# Designing a minibinder against the ATP synthase epsilon chain

The target, the ATP synthase epsilon chain from Alphaproteobacteria: MIPYSYACTFATPFHSQALEGLSMVVLPGIEGKIGVLPRHAPLAVKLRSGIVSLHKKGGLWRHYFVWGGLASIDQEGCQIFTETFTLLDELDPLVLAEDLERYHNDLAGVTIEDERRAIDYKIAIAEAMIQAIKEHRRNGNGQDKTT

The starting design, a 94-residue helical minibinder: MSELESQFRYLERLIDAFLNVPDIEFIAERLRSEIRRAERLARDVDLEAVRSAVDFGKRYFENGSPENMREDIRELLDKVREALEVLEEEEERQ

In silico complex, binder last:
């Protein structure tokens, strides 16, 4: 019997990435983590900001950070619609800390409410990325780079 | 026009991905946002199929009924696909 394979596509208005050959995808649903496997019935899920974990036959393969979004799930895979996604291992906490410092400095000079909300939004994303990195490392076998 | 085509491809993908879910209202807020982005990108574009898709999407979210949303979303998808065909032809012509 040929084992079924699953796919995960991340999409934003600007680009997309399709990943195939998966055995399971774990989604950060707003009501809790949801594991989806090949031949899953159609389902729609709202996502909180967090980690999408991709599994292959040999086990856990990759982690992606997503800033919320929607997931459409069916028998062949899931499609994740989000404003931003990135491989968790490509996030650098030092760069994120520098970004946060810059955003806070920018915020101090802003008096227009729309501009303030835009900066607050960037701060929220960067803080969520840092938190995702911390949770990933605390949950054991983190994917930090080693040389 | 390349950015406009990308937005219409994203709309097509978004709508298509959620057609089979039981609660189609699920995507309403996100779809409204993406239609408004498409309108902004299409501001100076004089292509009937593009304007028709944007106008239909706007009318639905201004005047539409949740009870008919699935039927309206299917019609919107058809219009988005027609607009994509025209946008692809326009890009090739240039």
């Amino acid at each position: 019997m040929i084992p079924y394979s699953y796919a995960c596509t991340f999409a934003t208005p600007f680009h997309s990435q399709a990943l195939e050959g998966l055995s399971m995808v774990v989604l950060p649903g707003i009501e809790g983590k949801i594991g989806v496997l090949p031949r899953h019935a159609p389902l729609a899920v709202k996502l909180r900001s967090g980690i999408v974990s991709l599994h292959k036959k040999g086990g856990l393969w990759r982690h992606y950070f997503v800033w919320g979004g929607l997931a459409s799930i069916d028998q062949e895979g899931c499609q994740i619609f989000t404003e931003t996604f990135t491989l968790l291992d490509e996030l650098d906490p030092l760069v994120l800390a520098e970004d946060l410092e810059r955003y806070h400095n920018d915020l101090a000079g802003v008096t227009i409410e729309d501009e303030r909300r835009a900066i607050d939004y960037k701060i929220a994303i960067a803080e969520a990325m840092i938190q995702a990195i911390k949770e990933h490392r605390r949950n054991g076998n983190g994917q930090d780079k080693t040389t | 026009m390349s950015e406009l085509e990308s937005q219409f491809r994203y709309l097509e993908r978004l709508i298509d991905a959620f057609l089979n879910v039981p609660d189609i209202e699920f995507i309403a807020e996100r779809l409204r946002s993406e239609i408004r982005r498409a309108e902004r990108l299409a501001r100076d574009v004089d292509l009937e199929a593009v304007r028709s898709a944007v106008d239909f999407g706007k009318r639905y979210f201004e005047n539409g009924s949740p009870e008919n949303m699935r039927e309206d979303i299917r019609e919107l998808l058809d219009k988005v696909r027609e607009a994509l065909e025209v946008l692809e032809e326009e890009e090739e012509r240039q």

The binder's first helix lies across the target's Ala11, Thr12, Pro13 and Phe81, reaching Ser72 and Leu70. Its second helix meets the target's strand from Ala44 to Lys46. All structures and effects here are computed predictions, and none has been confirmed by experiment. Mutations are always in the binder, and each candidate is built on and compared with the working design, the best so far.

## The surface around target Phe81 and Leu70

What comes of mutating tyrosine 10 to phenylalanine, leucine 14 to phenylalanine and phenylalanine 26 to glutamine? Tyr10 covers target residues 11 to 13 and Phe81, Leu14 touches Phe81, and Phe26 rests on target residues 44 to 46 and Leu70.

This candidate is predicted to bind better and becomes the working design. Phe10 keeps the old contacts, Phe14 adds target Leu70, and Gln26 hydrogen-bonds to the target's Ala44 backbone. Binder Arg30 also gains a salt bridge to target Glu83. Fuller coverage of the hydrophobic surface may help, though no single mutation can be credited.

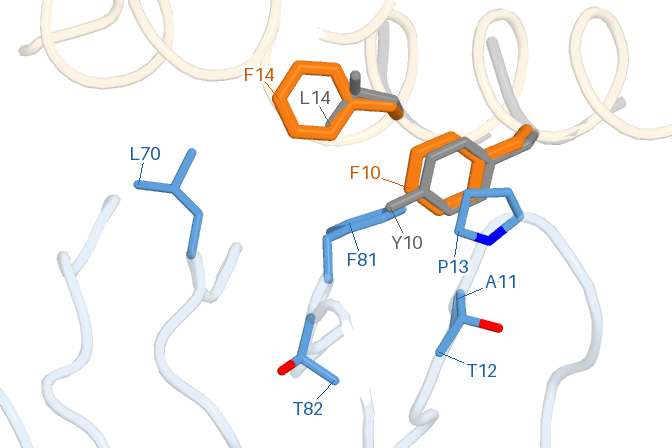
Tyrosine 10 and leucine 14 to phenylalanine near target Pro13, Leu70 and Phe81, with old side chains gray, new ones orange and target residues blue. Each close-up shows one of several predicted models, with close polar atoms joined by dashes; the text follows the consensus of the predictions, so the two can differ.

How about phenylalanine 14 back to leucine, alanine 17 to glycine and arginine 30 to lysine? Phe14 and Ala17 both touch target Phe81, while Arg30 meets target Leu70 and Glu83.

Predicted affinity decreases. Lys30 preserves the salt bridge, but Leu14 loses target Leu70, Gly17 loses Phe81, and the binder's hydrogen bonds from Arg13 and Gln26 disappear. Thinner packing is a plausible cause.

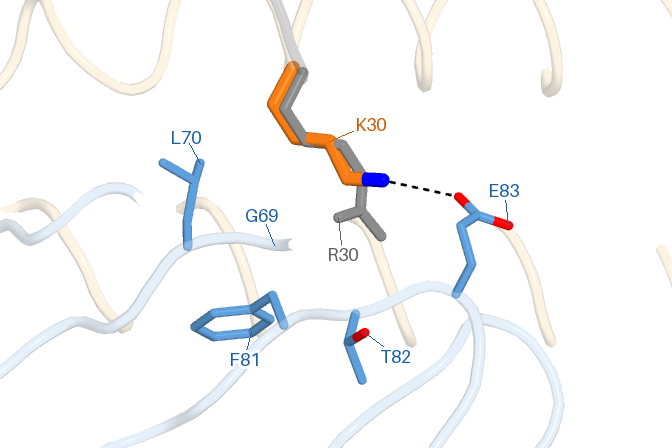
Arginine 30 to lysine, near target Leu70 and Glu83.

What follows from phenylalanine 14 to glutamate, phenylalanine 18 to histidine and arginine 30 to phenylalanine? All three original residues touch target Leu70, and Phe18 also spans target Ala44, Ala71, Ser72 and Phe81.

Computed binding goes down sharply, and no reliable arrangement of the complex emerges. Polar groups probably suit this greasy patch poorly, and Phe30 cannot form a salt bridge.

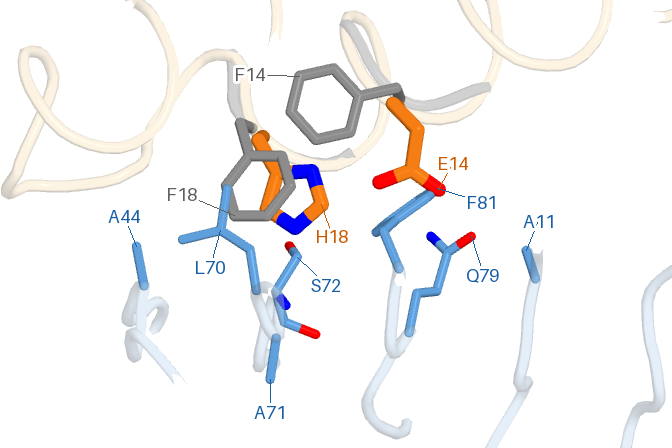
Phenylalanine 18 to histidine and phenylalanine 14 to glutamate, overlaid on the earlier pose near target Leu70, Ser72 and Phe81.

What about glutamate 3 to proline, phenylalanine 10 to glycine, phenylalanine 18 to aspartate and glutamate 34 to glutamine? The two rings pack against target Phe81, Glu3 grazes the target's Phe14, and Glu34 sits near the like-charged target Glu83.

The candidate is predicted to bind far worse, with its placement uncertain. Removing two rings likely strips away much of the hydrophobic contact, and proline and glycine can both weaken a helix.

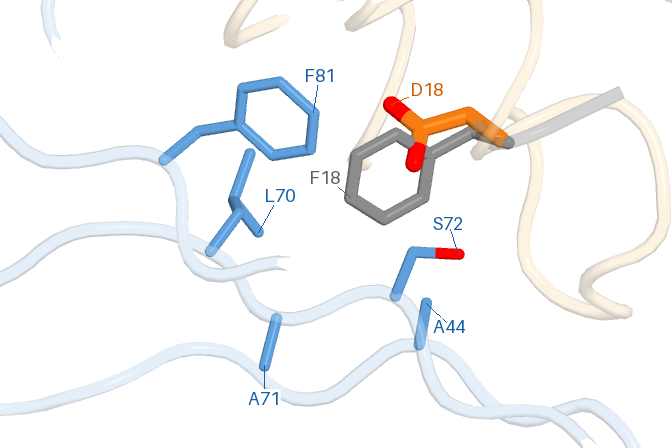
Phenylalanine 18 to aspartate, overlaid on the earlier pose near target Ala44, Leu70 and Phe81.

How does the binder respond to serine 6 to methionine, alanine 17 to tyrosine and isoleucine 27 to serine? Ser6 brushes target Pro13, Ala17 touches target Phe81 and bonds through its backbone to Ser72, and Ile27 contacts target Leu70.

Predicted affinity decreases steeply, and the binder finds no dependable position. Tyrosine may be too bulky where the helix runs so close to the target, while Ser27 offers little hydrophobic surface.

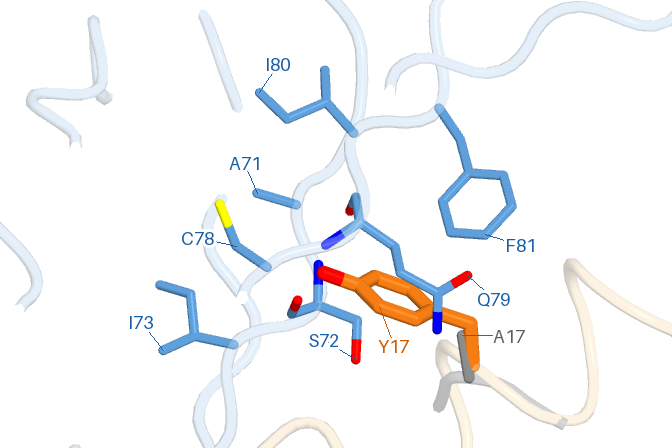
Alanine 17 to tyrosine, overlaid on the earlier pose near target Ser72, Gln79 and Phe81.

What happens with phenylalanine 10 to aspartate, phenylalanine 18 to tyrosine, arginine 30 to valine and arginine 37 to glutamine? The rings flank target Phe81, Arg30 pairs with target Glu83, and Arg37 only skims target Pro13.

These mutations are predicted to diminish binding greatly, leaving no trustworthy structure. A charge against the target's nonpolar Pro13 and Phe81 is one likely cost.

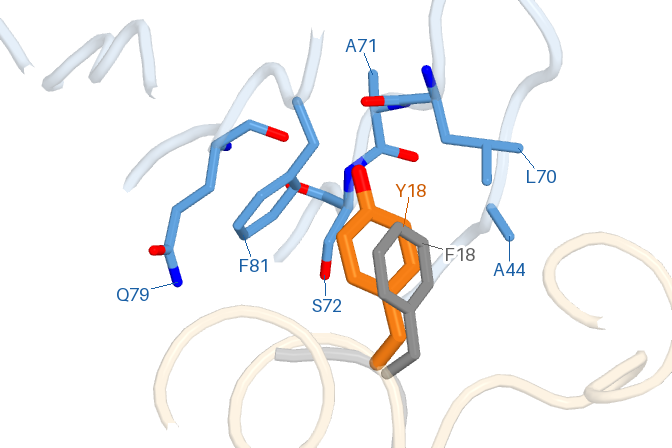
Phenylalanine 18 to tyrosine, overlaid on the earlier pose near target Leu70, Ser72 and Phe81.

And phenylalanines 10 and 18 to tyrosine, with glutamine 26 to aspartate and arginine 30 to glutamine? Besides the rings on target Phe81, this involves Gln26's bond to target Ala44 and Arg30's to target Glu83.

Computed binding goes down a long way. Both tyrosines retain their contacts, but Asp26 only grazes target Lys46 and Gln30 has no salt bridge. The lost polar links may be responsible, as may the added hydroxyls.

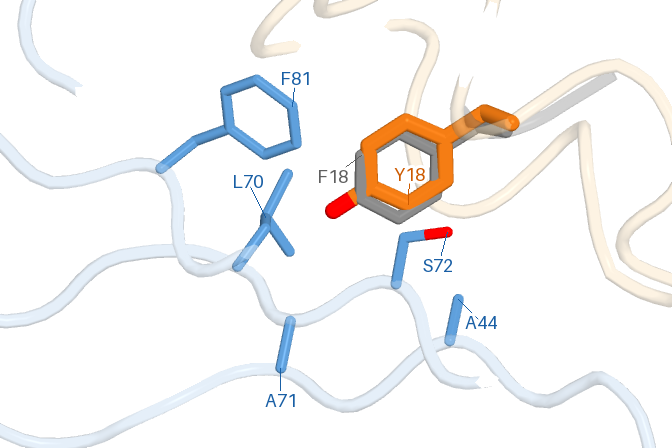
Phenylalanine 18 to tyrosine, beside target Ala44, Leu70, Ser72 and Phe81.

Where do phenylalanine 10 to tyrosine, phenylalanine 14 to methionine and phenylalanine 18 to leucine lead? All three rings touch target Phe81, and the last two also reach Leu70.

The result is predicted to bind worse. Tyr10 holds its contacts, but Met14 loses target Leu70, Leu18 keeps only Leu70 and Ser72, and binder Arg30's salt bridge goes. The aliphatic side chains seem to cover this surface less fully.

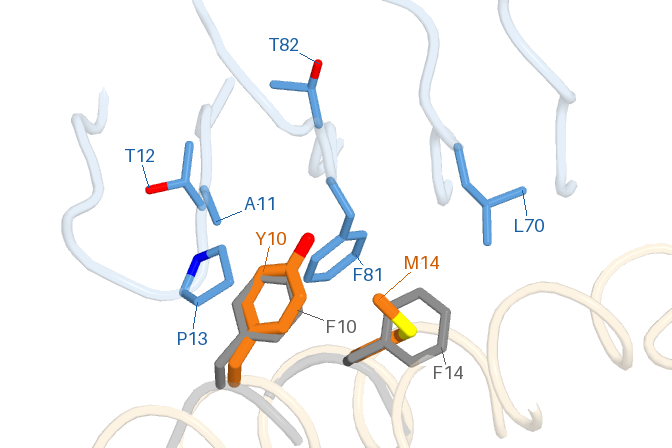
Phenylalanine 10 to tyrosine and phenylalanine 14 to methionine, near target Pro13, Leu70 and Phe81.

## The edges near target Lys46, Glu83 and Pro13

What is the effect of phenylalanine 10 to tyrosine, arginine 13 to histidine, arginine 30 to aspartate and glutamate 34 to aspartate? Phe10 and Arg13 touch target Phe81, Arg13 also bonds to target Ser16, and Arg30 and Glu34 lie by target Glu83.

Predicted affinity decreases greatly, and the complex has no convincing pose. Two aspartates near the target's Glu83 could repel it in the existing arrangement, but that cannot be separated from the other changes.

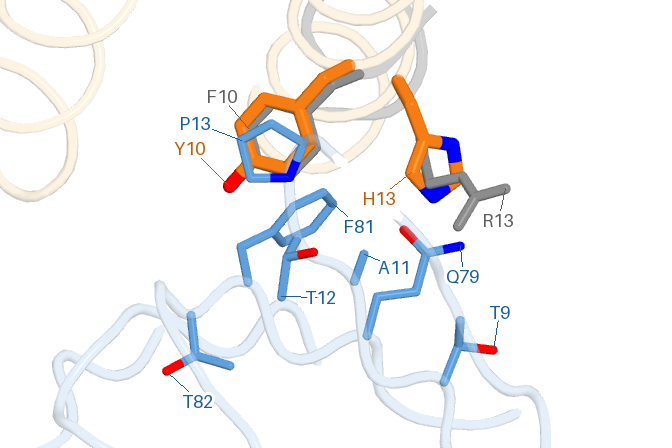
Phenylalanine 10 to tyrosine and arginine 13 to histidine, overlaid on the earlier pose near target Pro13, Gln79 and Phe81.

What about glutamate 3 to arginine, isoleucine 27 to alanine, arginine 30 to aspartate and serine 33 to phenylalanine? Glu3 grazes the target's Phe14, Ile27 and Arg30 touch target Leu70, Arg30 pairs with Glu83, and Ser33 has no lasting contact.

The set is predicted to boost binding and gives the new working design. The binder shifts, with Asp30 forming a salt bridge to target Lys46 and a hydrogen bond to the Gly69 backbone. Phe33 reaches target Glu83 and Tyr121, Arg3 lies against the target's Phe14, and Ala27 makes only faint contact. Binder Arg37 now pairs with target Glu83 and Gln26 bonds to target Glu31, while Phe18 largely withdraws and Ala17 loses its backbone bond. Asp30 also appeared in the previous candidate, so its value probably depends on its companions and this new pose.

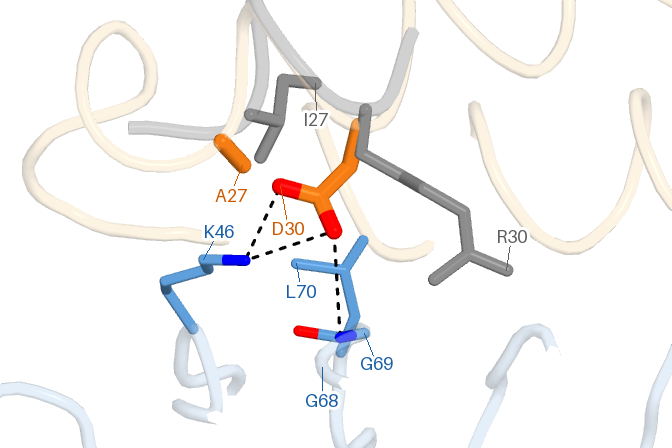
Arginine 30 to aspartate and isoleucine 27 to alanine near target Lys46, Gly69 and Leu70, with the old binder overlaid on the new pose.

What follows from arginine 3 to leucine, glutamine 7 to serine, phenylalanine 10 to isoleucine and phenylalanine 14 to tyrosine? Arg3 touches the target's Phe14, Gln7 skims that loop, and both binder rings press on target Phe81.

Computed binding goes down heavily, and the docking becomes unreliable. Isoleucine may not replace a flat ring, and Tyr14 could bury a hydroxyl near target Leu70.

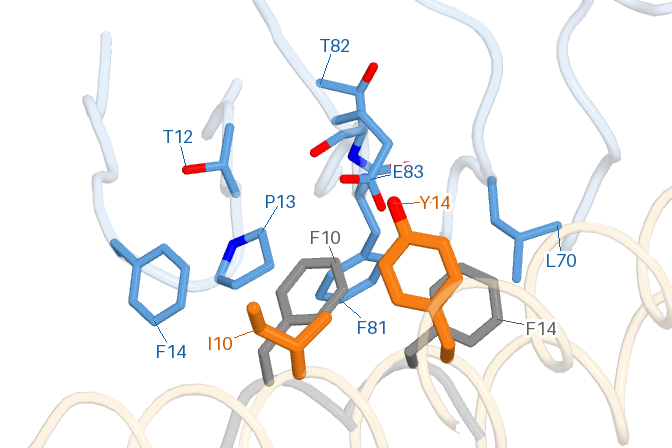
Phenylalanine 10 to isoleucine and phenylalanine 14 to tyrosine, overlaid on the earlier pose near target Pro13, Leu70 and Phe81.

How do glutamine 7 to leucine, arginine 13 to glutamine and arginine 37 to leucine fare? Gln7 brushes the target's Pro13 and Phe14, Arg13 touches target Phe81, and Arg37 contacts target Pro13, Phe14 and Glu83.

Predicted affinity is about the same, so the working design stays. Both leucines touch target Pro13, and Gln13 hydrogen-bonds to target Gln79. These gains may offset Arg37's lost salt bridge, or that bridge may matter little.

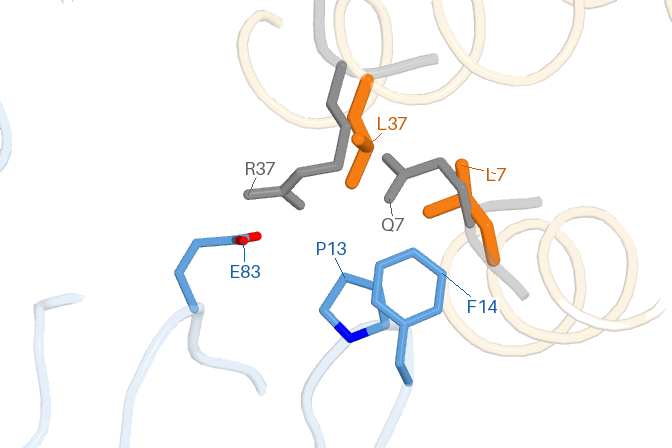
Arginine 37 and glutamine 7 to leucine, near target Pro13, Phe14 and Glu83.

What if glutamine 7 to leucine comes with phenylalanine 18 to methionine and glutamate 34 to histidine? Gln7 and Phe18 only brush target Pro13 and Leu70 respectively, and Glu34 lies near target Glu83.

Computed binding is essentially unchanged, and nothing is carried forward. Leu7 packs against the target's Pro13 and Phe14 and His34 removes the like-charge pairing, but binder Phe14 loses target Phe81. Met18 stays marginal, suggesting that this pose needs no ring there.

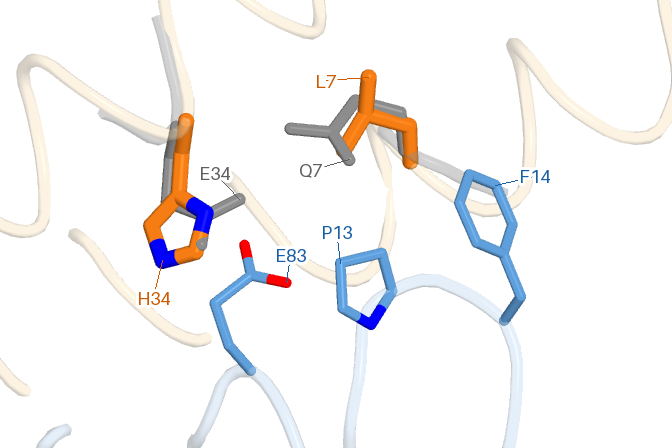
Glutamine 7 to leucine and glutamate 34 to histidine, near target Pro13, Phe14 and Glu83.

And glutamine 7 to leucine with phenylalanine 18 to glutamine, phenylalanine 33 to arginine and glutamate 85 to arginine? Gln7 and Phe18 touch the target lightly, Phe33 rests on target Glu83 and Tyr121, and Glu85 has no steady partner.

This candidate is predicted to bind much worse. Leu7 packs as before, Gln18 meets target Leu70 and Arg85 stays clear. Arg33 loses target Tyr121 and hardly reaches Glu83, which makes the missing ring a likely cause.

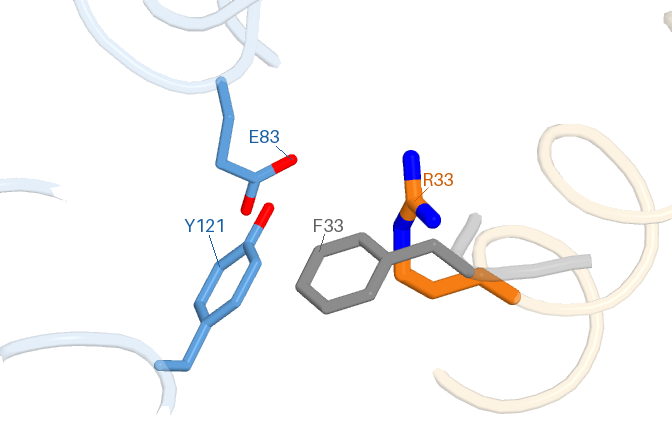
Phenylalanine 33 to arginine, near target Glu83 and Tyr121.

## Both helices across the target's strands

What comes of alanine 27 to glycine, aspartate 30 to tyrosine and arginine 37 to alanine? Ala27 skims target Lys46 and Leu70, Asp30 bonds to target Lys46 and Gly69, and Arg37 pairs with target Glu83.

Predicted affinity decreases sharply, with no credible placement. Neither salt bridge can form. Since an earlier candidate tolerated losing Arg37's, the bulky Tyr30 or helix-loosening Gly27 seems the likelier cause.

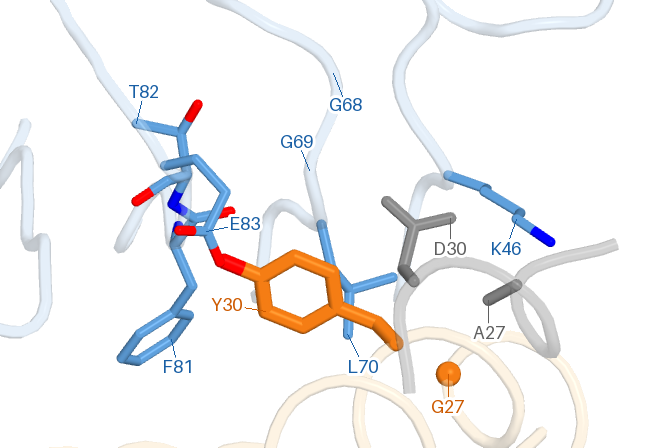
Aspartate 30 to tyrosine and alanine 27 to glycine, overlaid on the earlier pose near target Lys46, Gly69 and Leu70.

How about phenylalanine 14 to tryptophan, glutamine 26 to phenylalanine, glutamate 34 to histidine and arginine 43 to asparagine? Phe14 covers target Leu70 and Phe81, Gln26 touches target Ile30 and Lys46 and bonds to Glu31, Glu34 neighbors target Glu83, and Arg43 has no regular contact.

The mutations are predicted to diminish binding. Trp14 keeps both partners, while Phe26 returns to target residues 44 to 46 and Leu70, and binder Asp30 stops packing against Lys46. The extra hydrophobic contact may not repay the lost hydrogen bond.

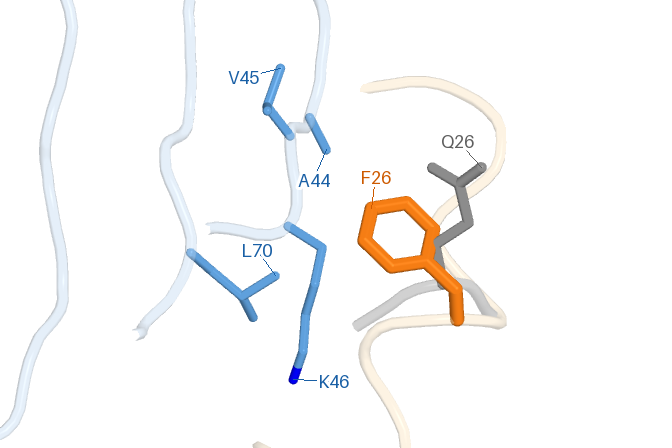
Glutamine 26 to phenylalanine near target Ala44, Val45, Lys46 and Leu70, with the old binder overlaid on the new pose.

What happens with glutamine 7 to tyrosine, phenylalanine 10 to serine and valine 21 to leucine? Gln7 brushes target Pro13, Phe10 covers target residues 11 to 13 and Phe81, and Val21 touches target Ala44 and Val45.

Computed binding goes down. Tyr7 packs against the target's Pro13 and Phe14, and Leu21 adds target Lys46, but Ser10 scarcely reaches the ring's former partners. Gains at the rim apparently cannot make up for a gap in the center.

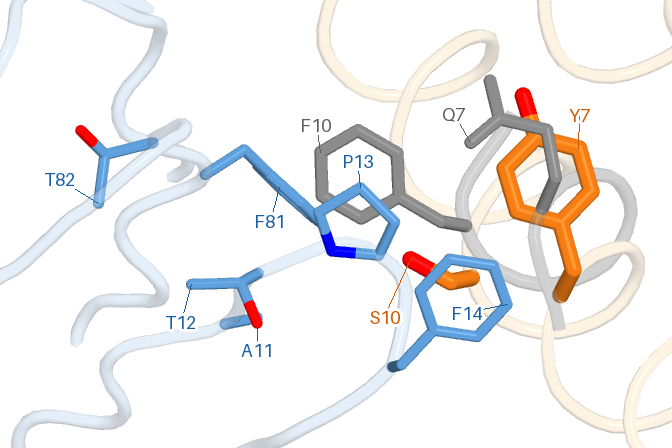
Phenylalanine 10 to serine and glutamine 7 to tyrosine, near target Pro13, Phe14 and Phe81.

## The whole interface

Which design comes out ahead? It is the one carrying the first and tenth candidates' mutations, which is predicted to bind far better than the start, with a confidently modelled interface.

Its sequence: MSRLESQFRFLERFIDAFLNVPDIEQAAEDLRFEIRRAERLARDVDLEAVRSAVDFGKRYFENGSPENMREDIRELLDKVREALEVLEEEEERQ

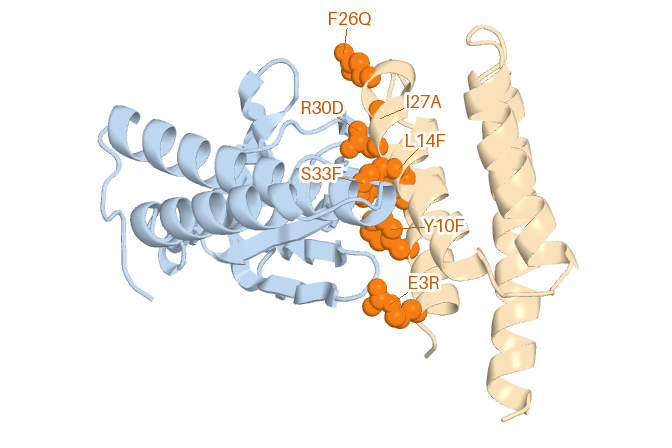
The final complex, with the target pale blue, the binder pale orange and side chains that differ from the start as orange spheres.

What does this target want from a binder? The predictions favor phenylalanines at binder positions 10 and 14, covering the target's Pro13, Phe81 and Leu70, with a small alanine at 17. On the second helix they favor Gln26 bonding to target Glu31, and Asp30 facing target Lys46 together with Ala27 and a ring at 33 against target Tyr121. These mutations arrived in groups, so their individual worth is uncertain.

Binder positions 7, 13, 34 and 37 appear more forgiving, as does 18 in the final pose. The predictions argue against small or charged residues at 10 and 14, bulk at 17 or aromatic rings at 30, and trading the ring at 33 for a charge.